# Minibinder mutations against a deazaflavin-dependent oxidoreductase

The target was a nitroreductase family deazaflavin-dependent oxidoreductase from unclassified Chloroflexota.

Target sequence: MVAIWRLHRTAFRLSGGRLGARINGMPVLLLTTRGRKSGRPKSVALQYVPEGAGYAVIASYAGEDRDPAWWRNLKVHPEAEVLIGGKTTRIRAREIDGPERERLWRKAAALYPGYDKFRKWTARRIAVVLLEPIA

Starting binder: MSEKEKEKKLKETIKELKKAFKEFEKLAKEWRKKPPKADEEDARLYYLVQEASSQYYDFMNSNQDLEDAKETLEFVEKTIKLLKKRLAE

Predicted starting complex, target first:
């Protein structure tokens, strides 16, 4: 498992996001945020759900009681970049609430049931974040 | 903290993280050899082990800074603690 992750990350980066573009049956993007304290670029590979012209990602952090760094960064600097299929796209992050949040959650959990377990393991309200392309 | 102090601490924290990750790999391998209990603890460890690996390699391939290094180390160390607890059962 650990060796697979090492190889996956290397292939993903070298191929510009073409190789290793799926984990556990879900598509994967590379999100590059601006660090909220450092101002430096911070990259993370995330599973996502296509949604209109954008990409929904879930700030689950494996059910930990703390938001992941990428979501904390986006809350301060909501413009970022995603790399998908060799193409970098500028995006702006928006948190999704209400019935749309639940619809997107169900769509993601249908592909990756682990999200429902993470939801049980923390009292934290796990954010559903839509990454919307901008010019 | 000065930028020079941050850089020294970063190098120290990365050294600790690499050592912790090696221990994590050994414990995770031992844990996978045990028959599963098919309980919530093993389910949680399954996801934490994958997340610890993901966090480590994302950090190693990033523009490393001290905040990220500390958070990664904390996550790996927490996962080690839970693996040790499970292996002692």
């Amino acid at each position: 498992m650990v060796a697979i992750w090492r190889l996956h990350r290397t292939a993903f980066r070298l191929s510009g996001g073409r190789l290793g573009a799926r984990i556990n049956g879900m598509p994967v993007l590379l999100l590059t945020t601006r660090g909220r304290k450092s101002g430096r670029p911070k990259s993370v590979a995330l599973q996502y759900v296509p949604e209109g012209a954008g990409y929904a990602v879930i700030a689950s952090y494996a059910g930990e009681d703390r938001d992941p760094a990428w979501w904390r960064n986006l809350k301060v600097h909501p413009e970022a970049e995603v790399l998908i299929g060799g193409k970098t796209t500028r995006i702006r992050a928006r948190e999704i609430d209400g019935p749309e949040r639940e619809r997107l959650w169900r769509k993601a959990a249908a592909l990756y049931p682990g999200y429902d377990k993470f939801r049980k393991w923390t009292a934290r309200r796990i954010a559903v974040v839509l990454l919307e392309p901008i010019a | 903290m000065s930028e020079k102090e941050k850089e020294k601490k970063l190098k120290e924290t990365i050294k600790e993280l690499k050592k912790a990750f090696k221990e994590f790999e050994k414990l995770a391998k031992e844990w996978r050899k045990k028959p599963p209990k098919a309980d919530e603890e093993d389910a949680r460890l399954y996801y934490l082990v994958q997340e610890a690996s993901s966090q480590y390699y994302d950090f190693m391939n990033s523009n490393q800074d001290l905040e990220d290094a500390k958070e990664t180390l904390e996550f790996v160390e927490k996962t080690i603690k839970l693996l040790k607890k499970r292996l002692a059962e």

All structures and binding effects described here were computed, and none was measured.

## The middle of helix 2 and the acidic face of helix 3

Candidate 1 carried p.Gln50Thr in binder helix 2, where glutamine grazed target Met1, Trp5 and Tyr112. Predicted binding was much weaker than for the parent, the starting design. No reliable pose emerged, which such marginal contacts did not explain.

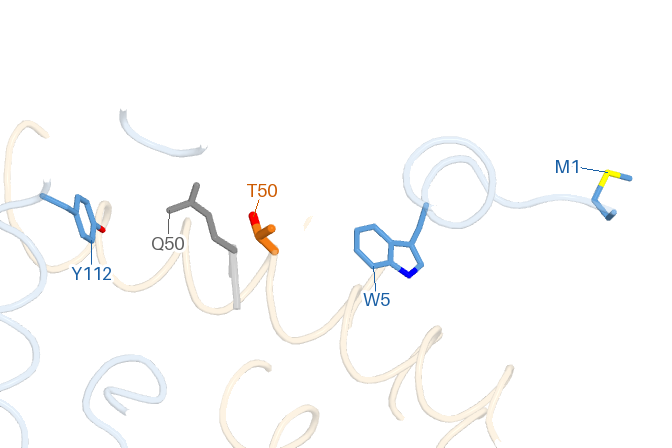
p.Gln50Thr near target Met1, Trp5 and Tyr112, with the old side chain gray, the new one orange and target residues blue. These views use one predicted model apiece and draw its polar contacts as dashes; the text counts only contacts that most of the models share.

Candidate 2 combined p.Asp58Glu and p.Glu67Asn. Asp58 had paired with target Arg9 and touched Val44, while Glu67, in helix 3, had paired with target Arg36 and Arg72 and touched Lys37. The predicted loss was large, and the binder's placement became uncertain. Lengthening one acid or neutralizing the other may have disrupted these salt bridges.

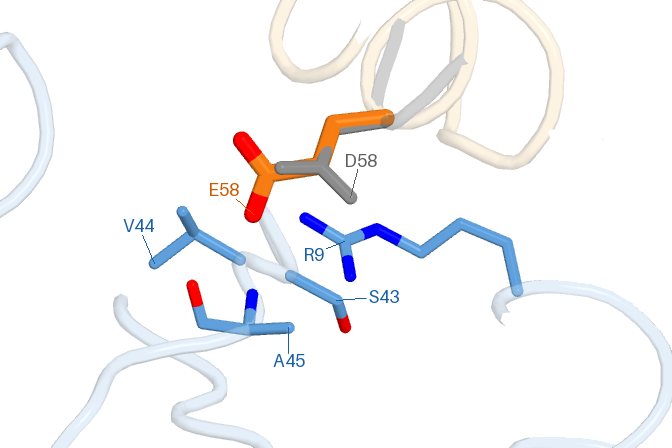
p.Asp58Glu overlaid on the parent's pose near target Arg9 and Val44.

Candidate 3 joined p.Gln50Met, at the lightly engaged glutamine, with p.Asp68Tyr, at a helix 3 acid paired with target Lys42. It was a far poorer predicted binder, with no dependable pose. Tyrosine could not supply the salt bridge, although methionine may also have contributed.

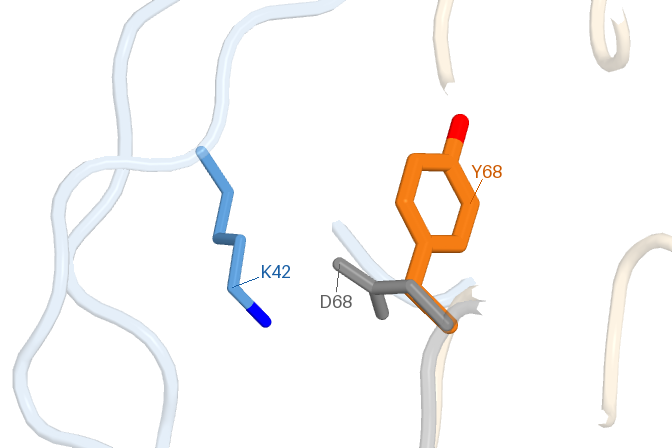
p.Asp68Tyr overlaid on the parent's pose beside target Lys42.

Candidate 4 introduced p.Glu40Gln and p.Glu51Met in helix 2. Glu40 had hydrogen-bonded to target Trp121, and Glu51 had rested against target Tyr61 and Ala62. Predicted binding was reduced. Both replacements kept those contacts, but binder Ser54 lost its hydrogen bond to target Arg9 while other polar contacts formed, leaving the cause unclear.

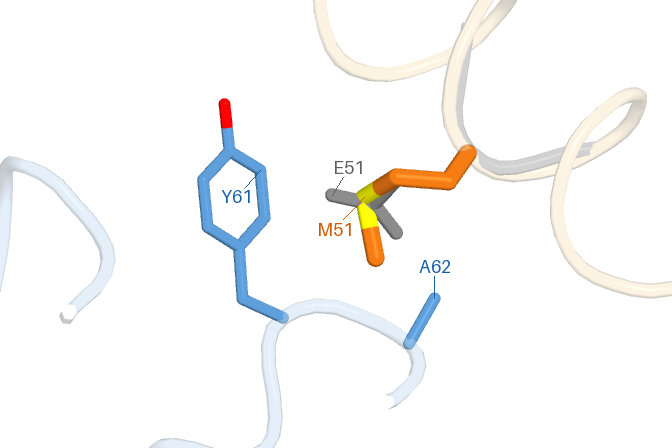
p.Glu51Met beside target Tyr61 and Ala62.

In candidate 5, p.Phe24Ser removed a helix 1 ring lying against target Val2, and p.Glu67Lys reversed the charge facing target Arg36, Lys37 and Arg72. The pair was predicted to weaken binding greatly, and no credible complex resulted. Lost hydrophobic contact and charge repulsion were both plausible causes.

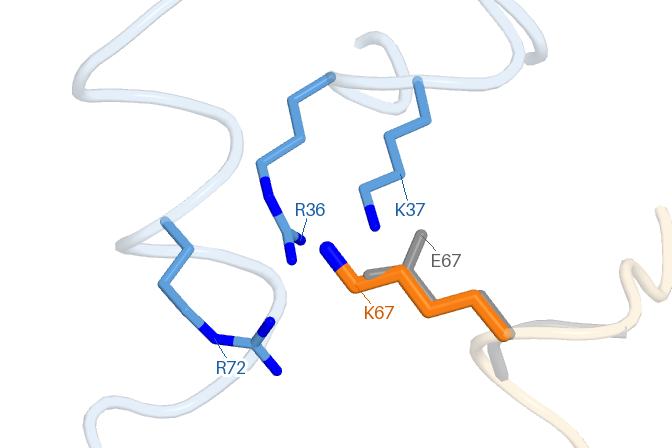
p.Glu67Lys overlaid on the parent's pose among target Arg36, Lys37 and Arg72.

## The target's Tyr61–Glu64 segment and basic loop

Candidate 6 carried p.Glu51Asp alone, shortening the side chain against target Tyr61 and Ala62. Predicted binding fell sharply, and the pose was unresolved. A carboxylate held closer to the backbone may have been poorly accommodated, and aspartate also tends to destabilize helices.

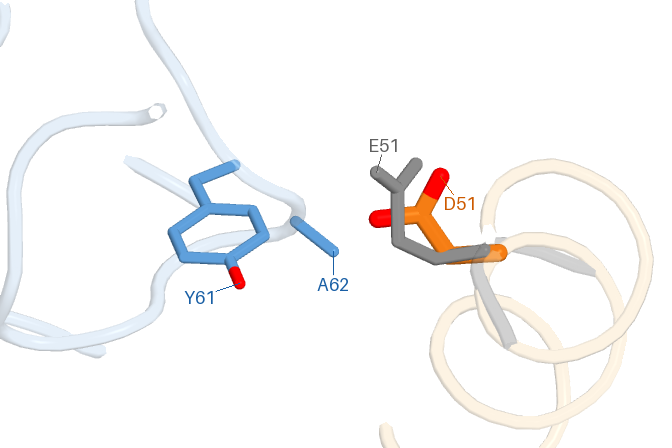
p.Glu51Asp overlaid on the parent's pose near target Tyr61 and Ala62.

Candidate 7 paired p.Arg44Glu with p.Asp65Asn. Arg44, in helix 2, had formed a salt bridge with target Glu64 and leaned on Trp121. Asp65, in the loop before helix 3, had hydrogen-bonded to target Ser38 and paired with Lys42. Predicted binding was much weaker, without a settled pose. Each mutation removed a complementary charge, and either could have been responsible.

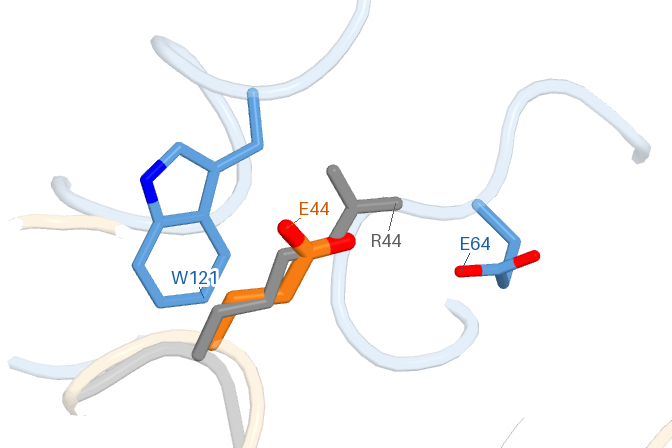
p.Arg44Glu overlaid on the parent's pose near target Glu64 and Trp121.

Candidate 8 changed only the acid facing target Arg36, Lys37 and Arg72, through p.Glu67Val. A large predicted loss followed, with no trustworthy placement. Together with the asparagine and lysine variants, this suggested that the basic patch needed a negative partner.

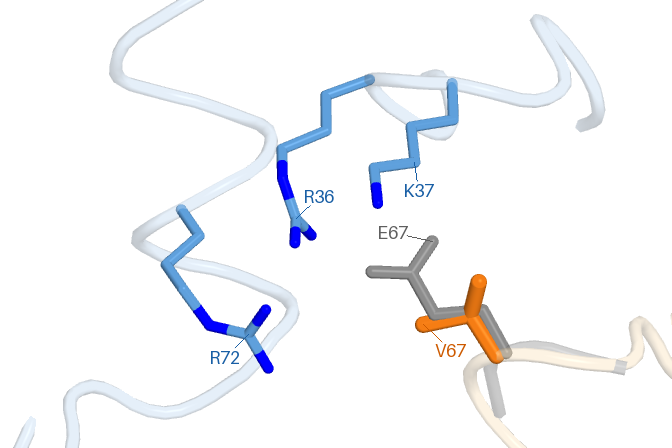
p.Glu67Val overlaid on the parent's pose near target Arg36, Lys37 and Arg72.

In candidate 9, p.Asp65Leu replaced the loop residue linked to target Ser38 and Lys42. Predicted binding was greatly reduced, and the binder could not be positioned reliably. Leucine offered neither charge nor hydrogen bonding, probably a poor match for this polar site.

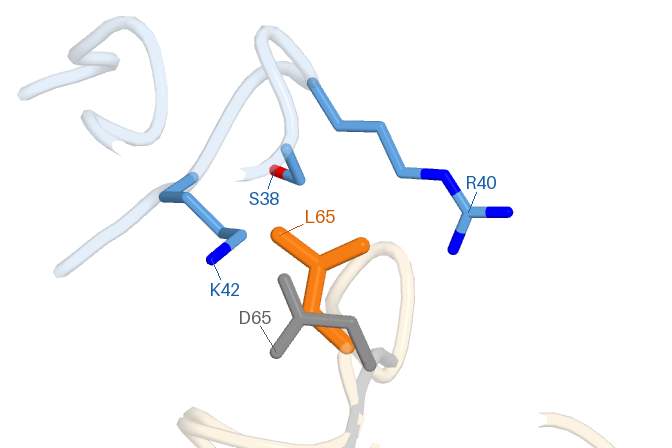
p.Asp65Leu overlaid on the parent's pose near target Ser38, Arg40 and Lys42.

## Helix 2 between target Arg9 and Trp121

Candidate 10 carried p.Asp58His at the acid contacting target Arg9 and Val44. It was a poorer predicted binder. Histidine instead touched target Ser43 and hydrogen-bonded to its backbone, while binder contacts with target Val2 and Trp5 thinned. The new bond apparently did not compensate for the salt bridge.

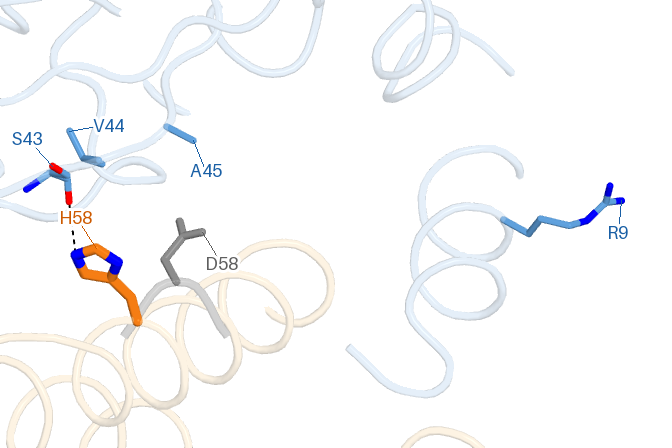
p.Asp58His near target Arg9, Ser43 and Val44.

Candidate 11 combined p.Ala43Leu and p.Leu48Lys. Ala43 had touched target Trp121, and Leu48 had only brushed target Ala62 and Glu64. Predicted binding was weaker. Leu43 additionally reached target Lys117, and Lys48 paired with target Glu64, which lost its bridge to binder Arg44. That exchange of partners may have been unfavorable, but neither mutation was isolated.

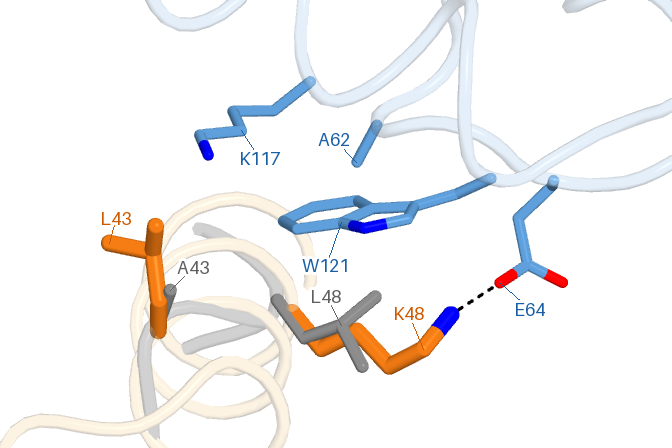
p.Ala43Leu and p.Leu48Lys near target Ala62, Glu64, Lys117 and Trp121.

Candidate 12, p.Arg44Ala, truncated the arginine spanning target Glu64 and Trp121. The predicted loss was large and left no convincing pose. Arginine probably served twice, providing a charge for the acid and a long surface for the ring.

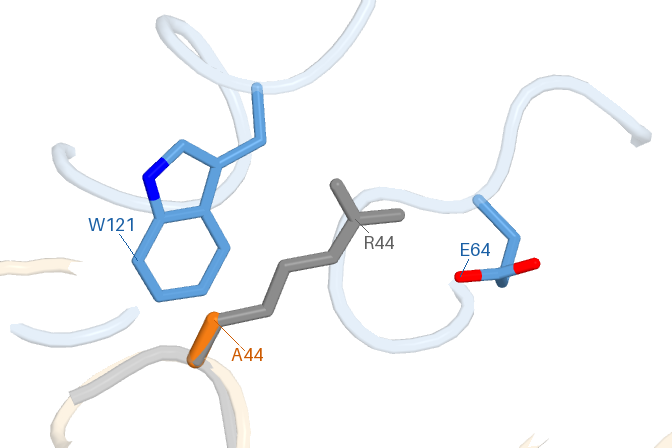
p.Arg44Ala overlaid on the parent's pose near target Glu64 and Trp121.

Candidate 13, p.Tyr57Phe, removed the hydroxyl from a ring set against target Trp5, Arg6 and Arg9. Predicted binding was improved, and this candidate replaced the starting design as parent. Phenylalanine kept the same neighbors, binder Gln50 settled against target Met1 and Trp5, and binder Asn63 gained a backbone hydrogen bond with target Lys42. The ring apparently sufficed, and the hydroxyl may have been costly to bury.

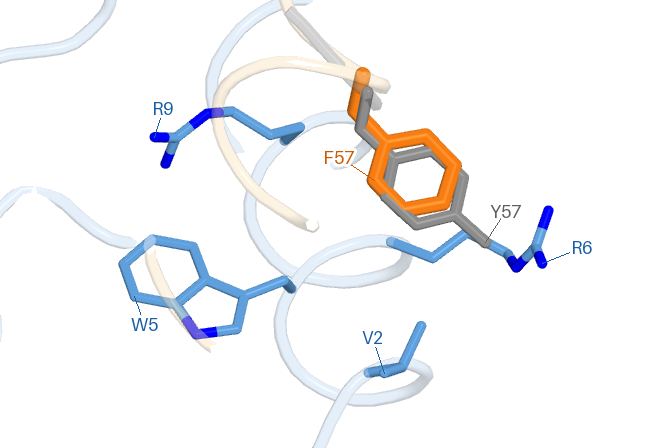
p.Tyr57Phe beside target Trp5, Arg6 and Arg9.

Candidate 14 applied p.Ser53Gly to the new parent, removing a small side chain against target Trp5. Predicted binding was far weaker. Glycine made no lasting target contact, and binder contacts with target Val2, Ser43 and Tyr61 were also lost. Its flexibility may have loosened helix 2.

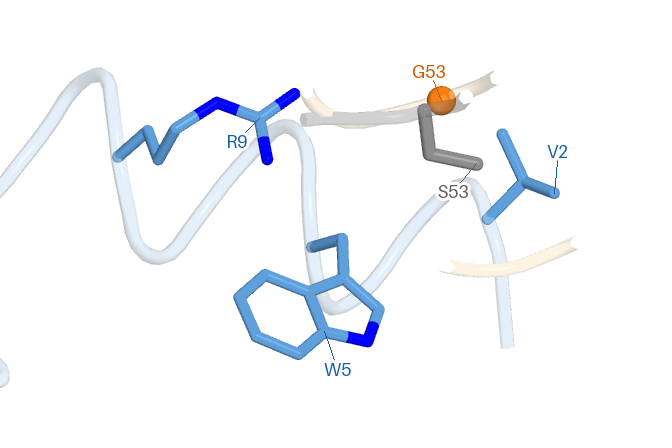
p.Ser53Gly near target Val2, Trp5 and Arg9.

Candidate 15 introduced p.Ala43Glu, where the parent's alanine touched target Lys117 and Trp121. The result was a predicted gain, and this candidate became the parent. Glutamate kept both contacts and added a salt bridge to the lysine, which leucine could not have made. That pairing probably outweighed the loss of binder Gln50 and Ser53 contacts with target Trp5.

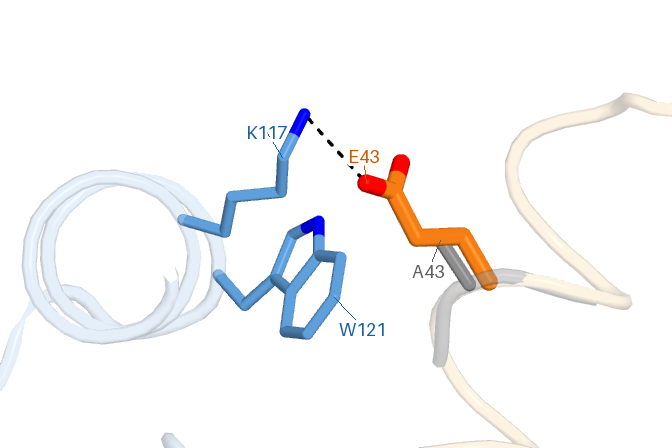
p.Ala43Glu beside target Lys117 and Trp121.

## The target's N-terminal helix and neighboring surfaces

Candidate 16 carried p.Asp58Trp, at an acid that in this parent paired with target Arg13 and touched Val44. The mutation was predicted to weaken binding. Tryptophan spread across target Arg9, Leu30, Ser43, Val44 and Ala45, but binder Ser54 and Asn61 lost their respective contacts with target Arg9 and Arg13. As with histidine, added bulk seemed a poor substitute for charge.

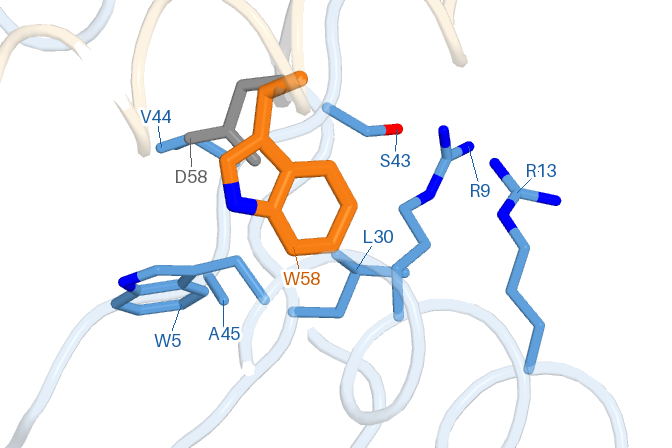
p.Asp58Trp among target Arg9, Arg13, Leu30, Ser43, Val44 and Ala45.

Candidate 17 combined p.Tyr46Arg, at a helix 2 position without persistent target contact, and p.Asp65Met, at a partner of target Lys42. It was a much poorer predicted binder. Arg46 remained unengaged, Met65 touched target Arg40 instead, and several distant contacts disappeared. The missing salt bridge was a likely cause, consistent with the leucine variant, although the arginine's effect was not separated.

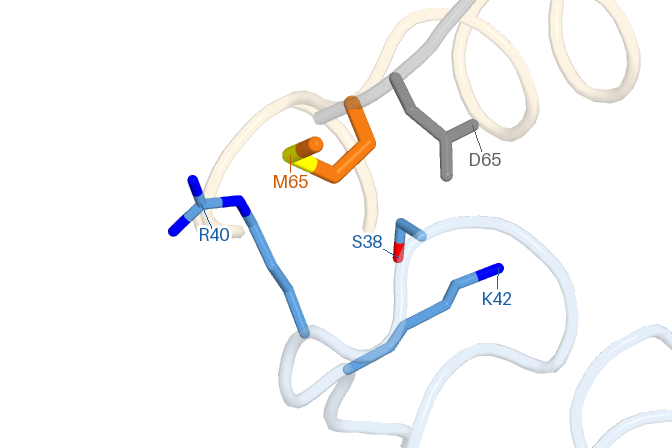
p.Asp65Met near target Ser38, Arg40 and Lys42.

Candidate 18 combined p.Val49Ile and p.Glu51Ala in helix 2. Val49 had made no stable target contact, while Glu51 had lain against target Tyr61 and Ala62. Predicted binding was stronger, and both mutations were retained. Ile49 reached target Met1, and Ala51 only skimmed target Ala62. Binder Gln55 hydrogen-bonded to target Tyr61, and binder Gln50 and Ser53 returned to target Trp5. Added hydrophobic contact, or a small uncharged residue letting the helix sit better, could have explained the gain.

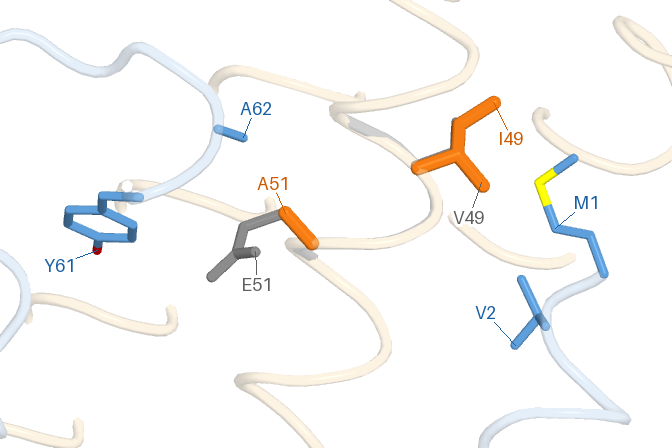
p.Val49Ile and p.Glu51Ala near target Met1, Val2, Tyr61 and Ala62.

## The complete interface

Candidate 18 was the best design overall, carrying p.Ala43Glu, p.Val49Ile, p.Glu51Ala and p.Tyr57Phe. It was a far better predicted binder than the starting design, and its interface was modelled with confidence.

Final binder: MSEKEKEKKLKETIKELKKAFKEFEKLAKEWRKKPPKADEEDERLYYLIQAASSQYFDFMNSNQDLEDAKETLEFVEKTIKLLKKRLAE

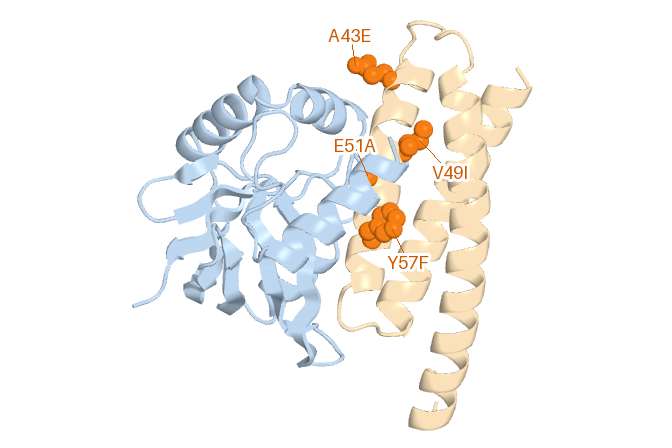
The final complex, with the target pale blue, the binder pale orange and side chains differing from the start as orange spheres.

The predictions favored complementary charges along the interface. These were acids at binder position 43 for target Lys117, 58 for Arg9 and Arg13, 65 for Lys42 and 67 for the patch around Arg36, plus arginine at binder position 44 for target Glu64 and Trp121.

At the target's N-terminal helix, they favored phenylalanine at binder position 57, serine at 53 and glutamine at 50. Isoleucine at 49 and alanine at 51 were supported only together. Binder Phe24 against target Val2, Tyr47 against Phe118 and Trp121, and Asp68 against Lys42 also contributed contacts, but were never changed individually.

The predictions disfavored trading established salt bridges for hydrophobic or aromatic bulk, and placing threonine at binder position 50, aspartate at 51 or glycine at 53.